The target was a response regulator transcription factor from Actinomycetes, possibly just one domain of it: MVLDPEVAAALVQAPRATSGPLDSLTARETDVLRLMAEGRSNAAIADTLFLSGGTVEKHVTAVFTKLGLEATPNENRRVLAVLRFLAD

The starting design was a 94-residue minibinder: SNELTSLEERLLDVILHMLDETLKENGLSKKKRKKVVKKVRKAVKKAAKAGKKIGKIQILMAIYDVFKNDPDVNGLFMKFLKVFRKMVEEVRSQ

Co-folded model of the target and the binder:
């Protein structure tokens, strides 16, 4: 695959944030969000982090709350959280 | 398209190529893939007219919005994100 260098830089560029919503996440919540971004189920996250399923669900809910993501019928909070992670 | 810079257009083209390949690998017809790609391109141009800077995240959001409203593709967004993330990591490692 051949990309011109300017496009390649744009693909890998991370936005700079001095204070963003991800800064409010605990280390454990950040770990959970990172694994969500890898496409892992809550069960797989629980196994990877050696947590109960209930604890992972609590962390997932906290991530959604801290990112200001509300449960709505037409929005997928998990996808939106992952997109927020990729923006950082 | 007079609202997109040359770089923004080229970035969009690369990401839409990855999208088209993902849809092809998941069995969508050529006609349907062209329709989806056209909808995404239109959504990105609309965002640019609204004054938004167009980078990879704005393009991904446009793709998400098209997918969530189209039953033929609404289950494929996370598969596309995996392809996109692998591409970014490959580029970053070079």
């Amino acid at each position: 695959m051949v990309l011109d260098p300017e496009v390649a830089a744009a693909l890998v560029q991370a936005p700079r944030a001095t204070s963003g919503p991800l800064d409010s996440l605990t280390a454990r919540e950040t770990d959970v969000l990172r694994l969500m971004a890898e496409g892992r189920s809550n069960a797989a996250i629980a196994d990877t982090l050696f947590l109960s399923g209930g604890t992972v669900e609590k962390h997932v809910t906290a991530v959604f709350t801290k990112l200001g993501l509300e449960a709505t019928p037409n929005e997928n909070r998990r996808v939106l959280a992952v997109l927020r992670f990729l923006a950082d | 398209s007079n609202e997109l810079t040359s770089l923004e257009e080229r970035l969009l083209d690369v990401i839409l190529h990855m999208l088209d390949e993902t849809l092809k690998e998941n069995g969508l017809s050529k006609k349907k893939r062209k329709k989806v790609v056209k909808k995404v391109r239109k959504a990105v141009k609309k965002a640019a007219k609204a004054g938004k800077k167009i980078g990879k995240i704005q393009i991904l959001m446009a793709i998400y919005d098209v997918f969530k409203n189209d039953p033929d593709v609404n289950g494929l967004f996370m598969k596309f994100l995996k392809v996109f993330r692998k591409m970014v990591e490959e580029v970053r490692s070079q």

The site combined two mostly helical parts of the target. Near its N-terminus, L3, V7, A10 and L11 met binder helix 1. Near its C-terminus, V79, L80, L83, L86 and A87 met binder helices 3 and 4, with helix 4 also reaching target A8 and V12. Acidic D4, E6 and E75 bordered this hydrophobic surface.

All structures and binding effects here came from modeling, and none were tested experimentally. Each step mutated the baseline, meaning the best design up to that point, and was compared with it.

## Step 1: V91A

Binder V91, on helix 4, rested against target A8 and V12. Bearing the V91A substitution, the binder was predicted to bind about as strongly, and the baseline stayed. Alanine still reached A8 but lost V12, suggesting that this contact contributed little.

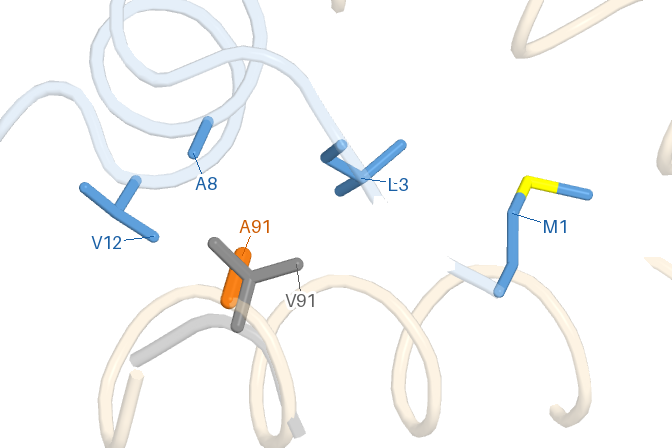
V91A near target A8 and V12, with the old side chain gray, the new one orange and target residues blue. Dashes in these pictures mark polar contacts in a single prediction; the description keeps to bonds found in a majority of the models.

## Step 2: K56F+I57W+R85F

On binder helix 3, K56 hydrogen-bonded to the backbone of target L11 and Q13, and I57 touched target L86 and A87. On helix 4, R85 bonded to the target's A37 backbone and lay against L86. As for these three mutations, the binder ended up binding far worse in the model, and they were dropped. No reliable pose emerged. Lost hydrogen bonds or aromatic crowding could have been responsible.

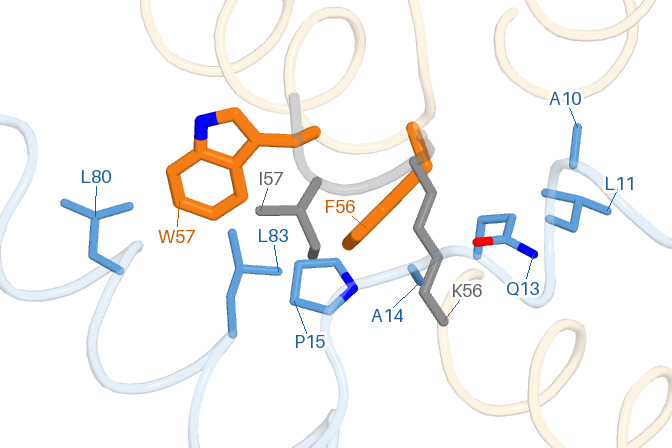
K56F and I57W with target L11, Q13, L80 and L83.

## Step 3: H17Q

Binder H17, on helix 1, had no consistent contact with the target. The predicted binding call for H17Q was no change, so histidine stayed. Glutamine reached target M1, but touching a chain end, which is often mobile, apparently added little.

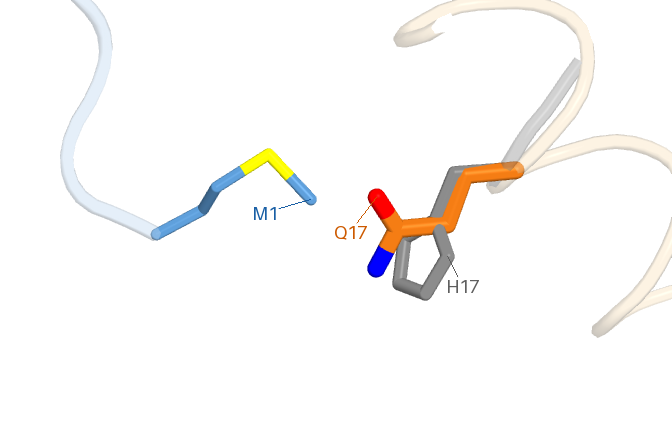
H17Q beside target M1.

## Step 4: L81R+R85Y

Binder L81, on helix 4, sat against target L83, while R85 contacted target A37 and L86. Modeling suggested that, upon L81R+R85Y, the binder lost affinity, and the pair was discarded. The binder could not be placed with confidence. A charge facing hydrophobic L83 was a plausible problem, though the tyrosine may also have mattered.

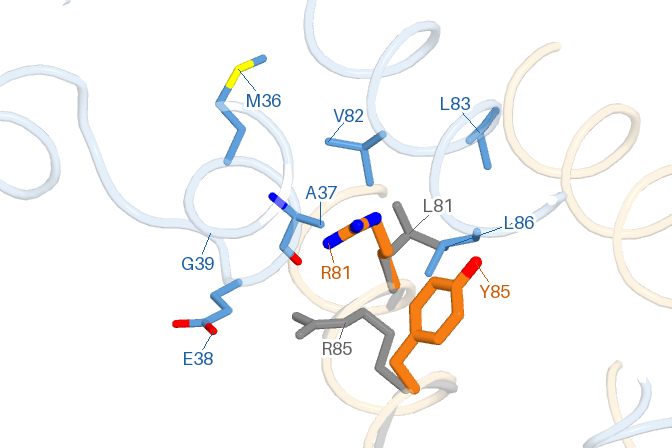
L81R+R85Y laid onto the baseline pose, near target A37, L83 and L86.

## Step 5: L81F+R85E+R92F

This step changed binder L81 and R85, which touched target L83, A37 and L86, along with R92, which hydrogen-bonded to the target's V12 backbone. Bearing these helix 4 substitutions, the binder was expected to bind far less strongly, and none was kept. Its pose was again uncertain. Glutamate may have been repelled by target E38, or the phenylalanines may have fitted poorly.

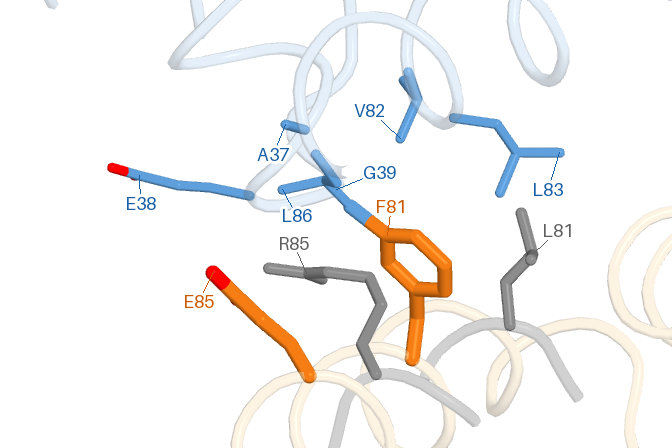
R85E and L81F near target E38, V82, L83 and L86.

## Step 6: F77M+R92Q

Binder F77, on helix 4, covered target V79 and L83, and R92 bonded to the backbone of target V12. As for F77M+R92Q, the modeled binder ended up binding better, and this became the baseline.

M77 touched only V79, while binder Y64 picked up L83. Q92 lay against V12 without the hydrogen bond, and binder K56 lost its bond to target Q13. Flexible methionine may have let its neighbors settle more comfortably, but neither mutation was tried alone.

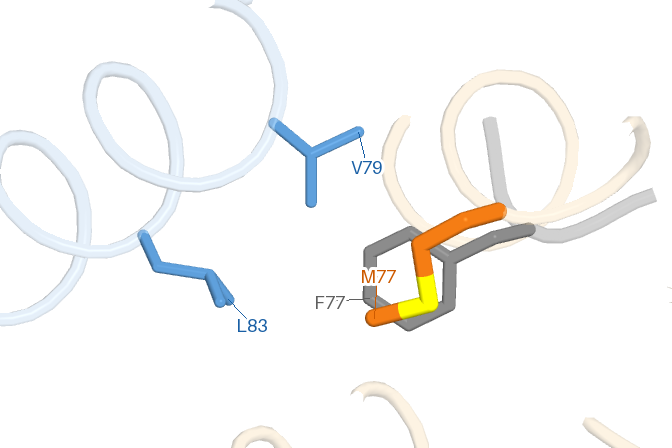
F77M against target V79 and L83.

## Step 7: I63T+M87V+Q92R

Binder I63, on helix 3, made no lasting target contact. On helix 4, M87 touched target M1 and Q92 touched target V12. The computed binding call for I63T+M87V+Q92R was a gain, and all three were carried forward.

T63 remained out of contact, V87 kept M1, and the restored R92 both touched V12 and bonded to its backbone. Binder K56 regained target Q13, while binder R10 and M18 gained target V7 and L11, respectively. A closer fit around the target's N-terminal helix may have helped, though no single mutation could be credited.

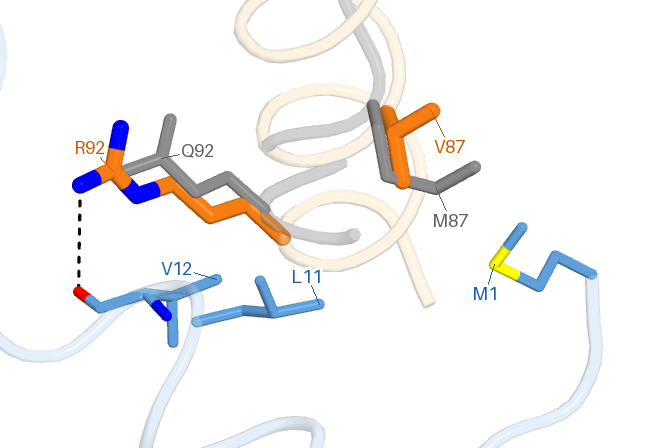
M87V and Q92R near target M1, L11 and V12.

## Step 8: R10A+L81S+Q94H

Binder R10, on helix 1, formed salt bridges with target D4 and E6 and leaned on V7. Binder L81 touched target V82 and L83, and the terminal Q94 grazed target M1. Modeling suggested that, upon these mutations, the binder lost much of its affinity, so the baseline held.

A10 only brushed V7, S81 only brushed V82 and L86, and H94 had no regular partner. Losing both the salt bridges and hydrophobic packing probably outweighed anything at the tail.

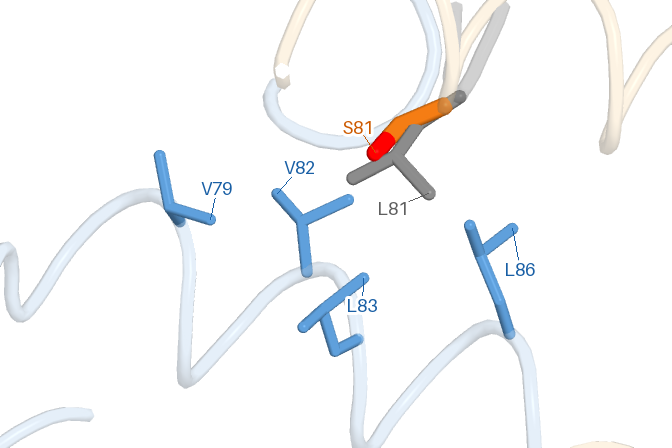
L81S facing target V82, L83 and L86.

## Step 9: K56F+M77I

Binder K56 bonded to the backbone of target L11 and Q13, and M77 rested on target V79. Bearing K56F+M77I, the binder was predicted to bind far more weakly, and the pair was rejected. There was no trustworthy pose. K56F also appeared in step 2, casting suspicion on a ring that cannot donate lysine's hydrogen bonds, without clearing the isoleucine.

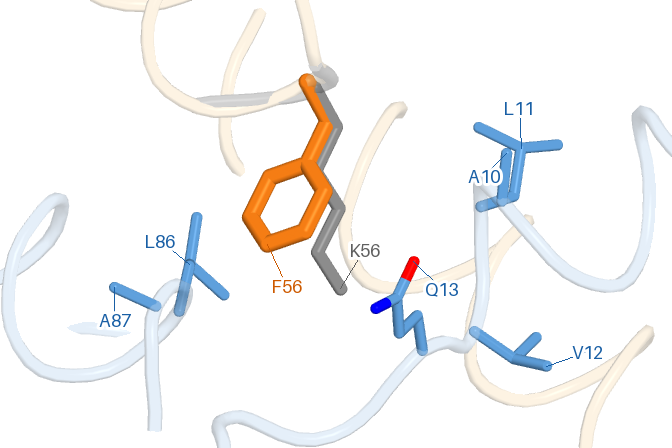
K56F laid onto the baseline pose, near target L11, Q13 and A87.

## Step 10: K56T+M78W+R85Q

Binder K56 held the target backbone at L11 and Q13. On helix 4, M78 touched target V79 and V82, and R85 now just lay against target L86. As for this trio, the binder ended up with far worse predicted binding, and it was set aside. The model found no convincing arrangement. Threonine was probably too short to replace lysine, and tryptophan may have crowded the target helix.

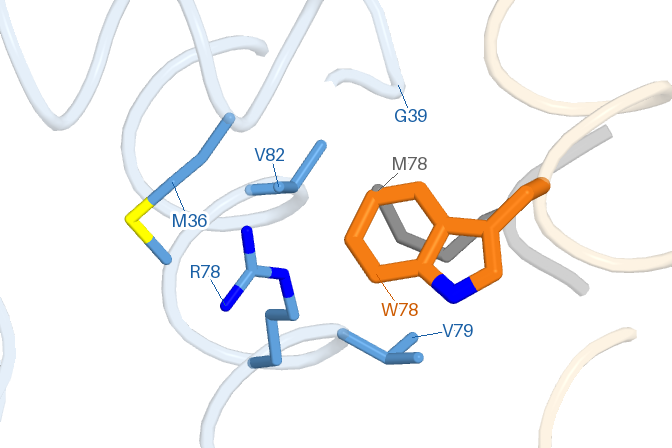
M78W near target M36, V79 and V82.

## Step 11: L7Y

Binder L7, on helix 1, nestled against target E6 and V7. The modeled binding call for L7Y was a loss, so leucine stayed. Tyrosine touched E6 and A10 but left V7, as did binder R10. The larger ring seemed to fit this spot less well than leucine.

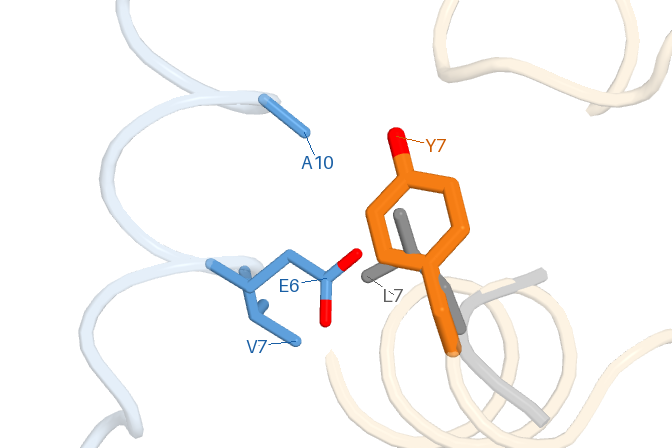
L7Y beside target E6, V7 and A10.

## Step 12: H17Q

Binder H17 still lacked a steady partner when H17Q was tried on the newer baseline. Modeling suggested that the binder retained its affinity, and the mutation was not adopted. Glutamine merely skimmed target M1, consistent with a peripheral position.

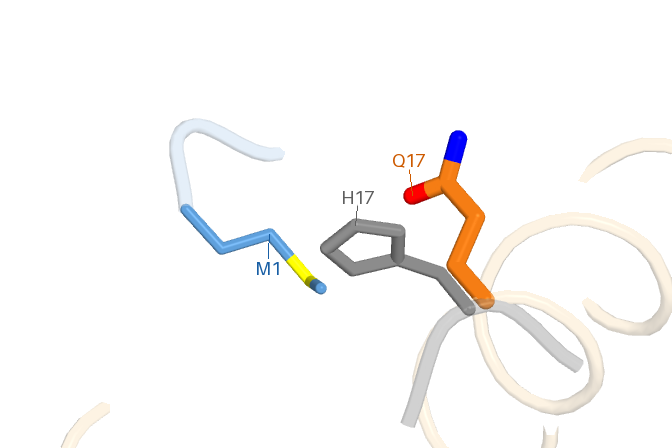
H17Q near target M1.

## Step 13: L7R+K68A

Binder L7 touched target E6 and V7, and K68, on helix 3, formed a salt bridge with target E75. Bearing L7R+K68A, the binder was computed to bind far less strongly, and both mutations were dropped.

R7 touched only E6, with no salt bridge, and A68 lost contact with the target. Binder Y64 also lost its hydrogen bonds to target E75 and the N76 backbone. The pair probably loosened two edges of the interface at once.

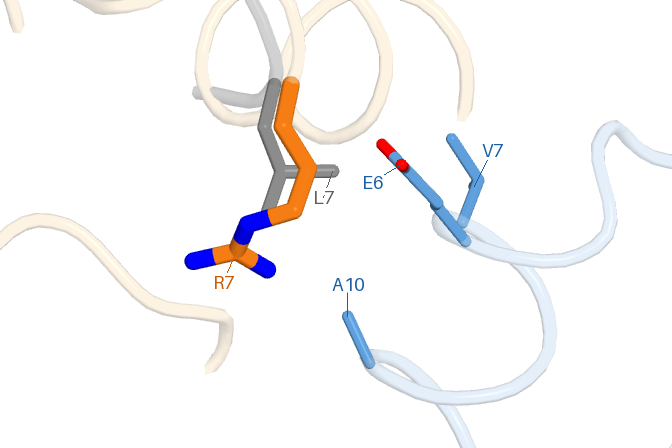
L7R near target E6, V7 and A10.

## Step 14: V88K

Binder V88, on helix 4, sat against target V12. As for V88K, the binder ended up binding far better in the prediction, and this became the baseline.

Lysine lay along target L11 and hydrogen-bonded to the backbone of target L86 and D88. Binder K56 gained a bond to the target's A87 backbone, and both K56 and L60 now touched A87, although a few hydrophobic contacts elsewhere disappeared. Lysine's long stem and charged tip likely let it span both parts of the site, reaching exposed carbonyls at the end of the target's last helix that valine could not satisfy.

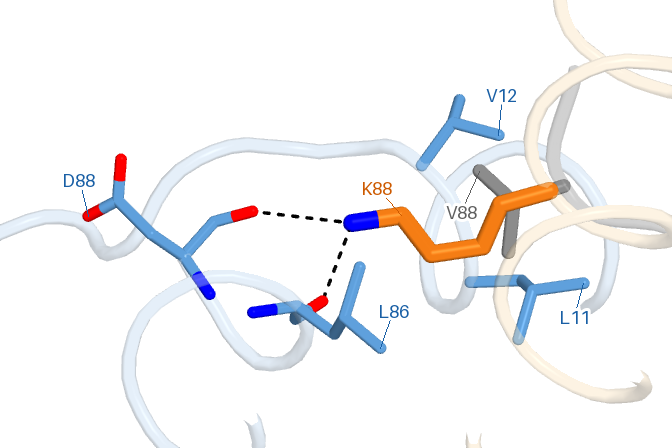
V88K among target L11, V12, L86 and D88.

## Step 15: L11M+R92K

Binder L11, on helix 1, touched target A10 and L11, while R92 rested on target V12. The predicted binding call for L11M+R92K was no change, and the baseline remained. Both new side chains kept those partners, as might be expected when hydrophobic character and positive charge are conserved.

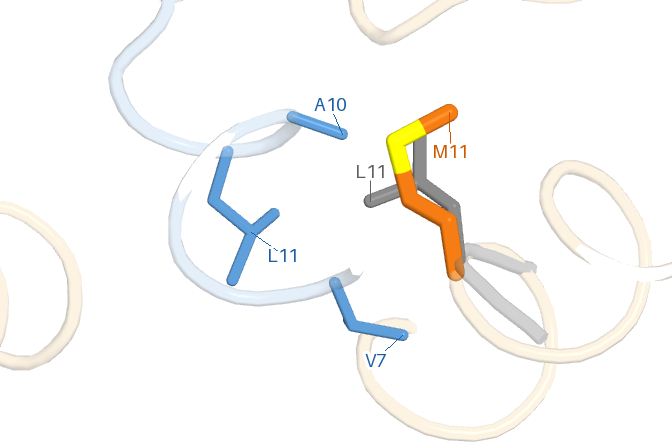
L11M against target V7, A10 and L11.

## Step 16: L11R+M77L+L81M

Binder L11 touched target A10 and L11, M77 touched target V79, and L81 covered target V82, L83 and L86. Modeling suggested that, upon this combination, the binder lost a great deal of affinity, and it was discarded.

R11 still touched A10 and bonded to its backbone, but lost target L11. L77 scarcely reached V79, whereas M81 kept the old partners and added V79. Placing a charge in the hydrophobic patch was a likely cost, though the mutations were not separated.

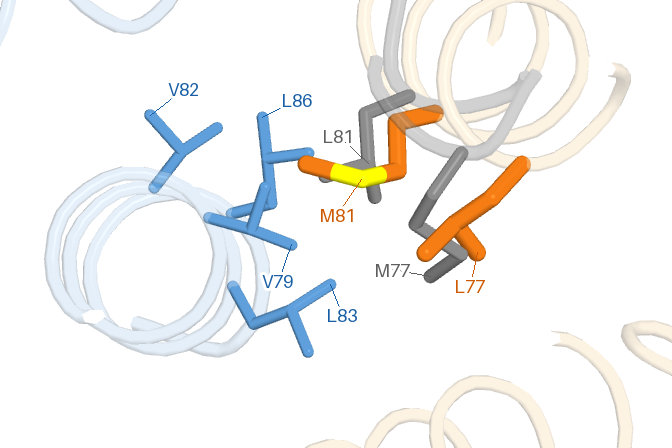
L81M and M77L along target V79, V82, L83 and L86.

## Step 17: H17Y

Binder H17 now made glancing contact with target M1. Bearing H17Y, the binder was predicted to bind with essentially unchanged strength, so histidine stayed. Tyrosine settled against M1, but as with glutamine, that contact seemed to count for little.

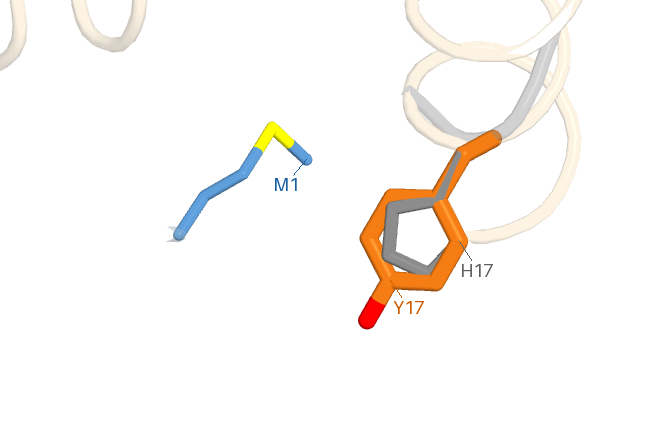
H17Y beside target M1.

## The resulting design

The best design came from step 14 and differed from the start by I63T+F77M+M87V+V88K. It was predicted to bind far better than the starting design, with a confidently modeled interface.

Its sequence was: SNELTSLEERLLDVILHMLDETLKENGLSKKKRKKVVKKVRKAVKKAAKAGKKIGKIQILMATYDVFKNDPDVNGLMMKFLKVFRKVKEEVRSQ

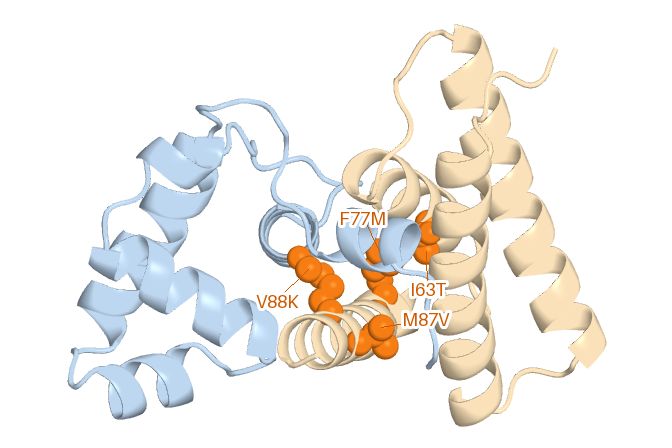
The final complex, with the target pale blue, the binder pale orange and side chains that differ from the start as orange spheres.

## What this target wants

The predictions favored hydrophobic side chains of moderate size over both target helices. Binder L7, L11, V14 and M18 covered the N-terminal patch around target V7 and L11. Binder I57, L60, M61, M77, M78 and L81 covered the C-terminal helix from target V79 to A87, and F84 touched both.

They also favored long hydrogen-bond donors where the target's backbone was exposed. The clearest evidence was binder K88, the only large improvement from a lone mutation. Binder K56 played a similar role, and every variant replacing it fared far worse, though always with other mutations present. At the acidic rim, the favored design kept binder R10 against target D4 and E6, and Y64 and K68 against target E75.

The models argued against tyrosine at binder position 7 and, less directly, against charged or small polar residues on the hydrophobic patches, clusters of new aromatics, removing the salt bridges, and replacing R85. Binder position 17 tolerated glutamine or tyrosine, 91 tolerated alanine, and 11 and 92 accepted conservative swaps, all without a predicted gain.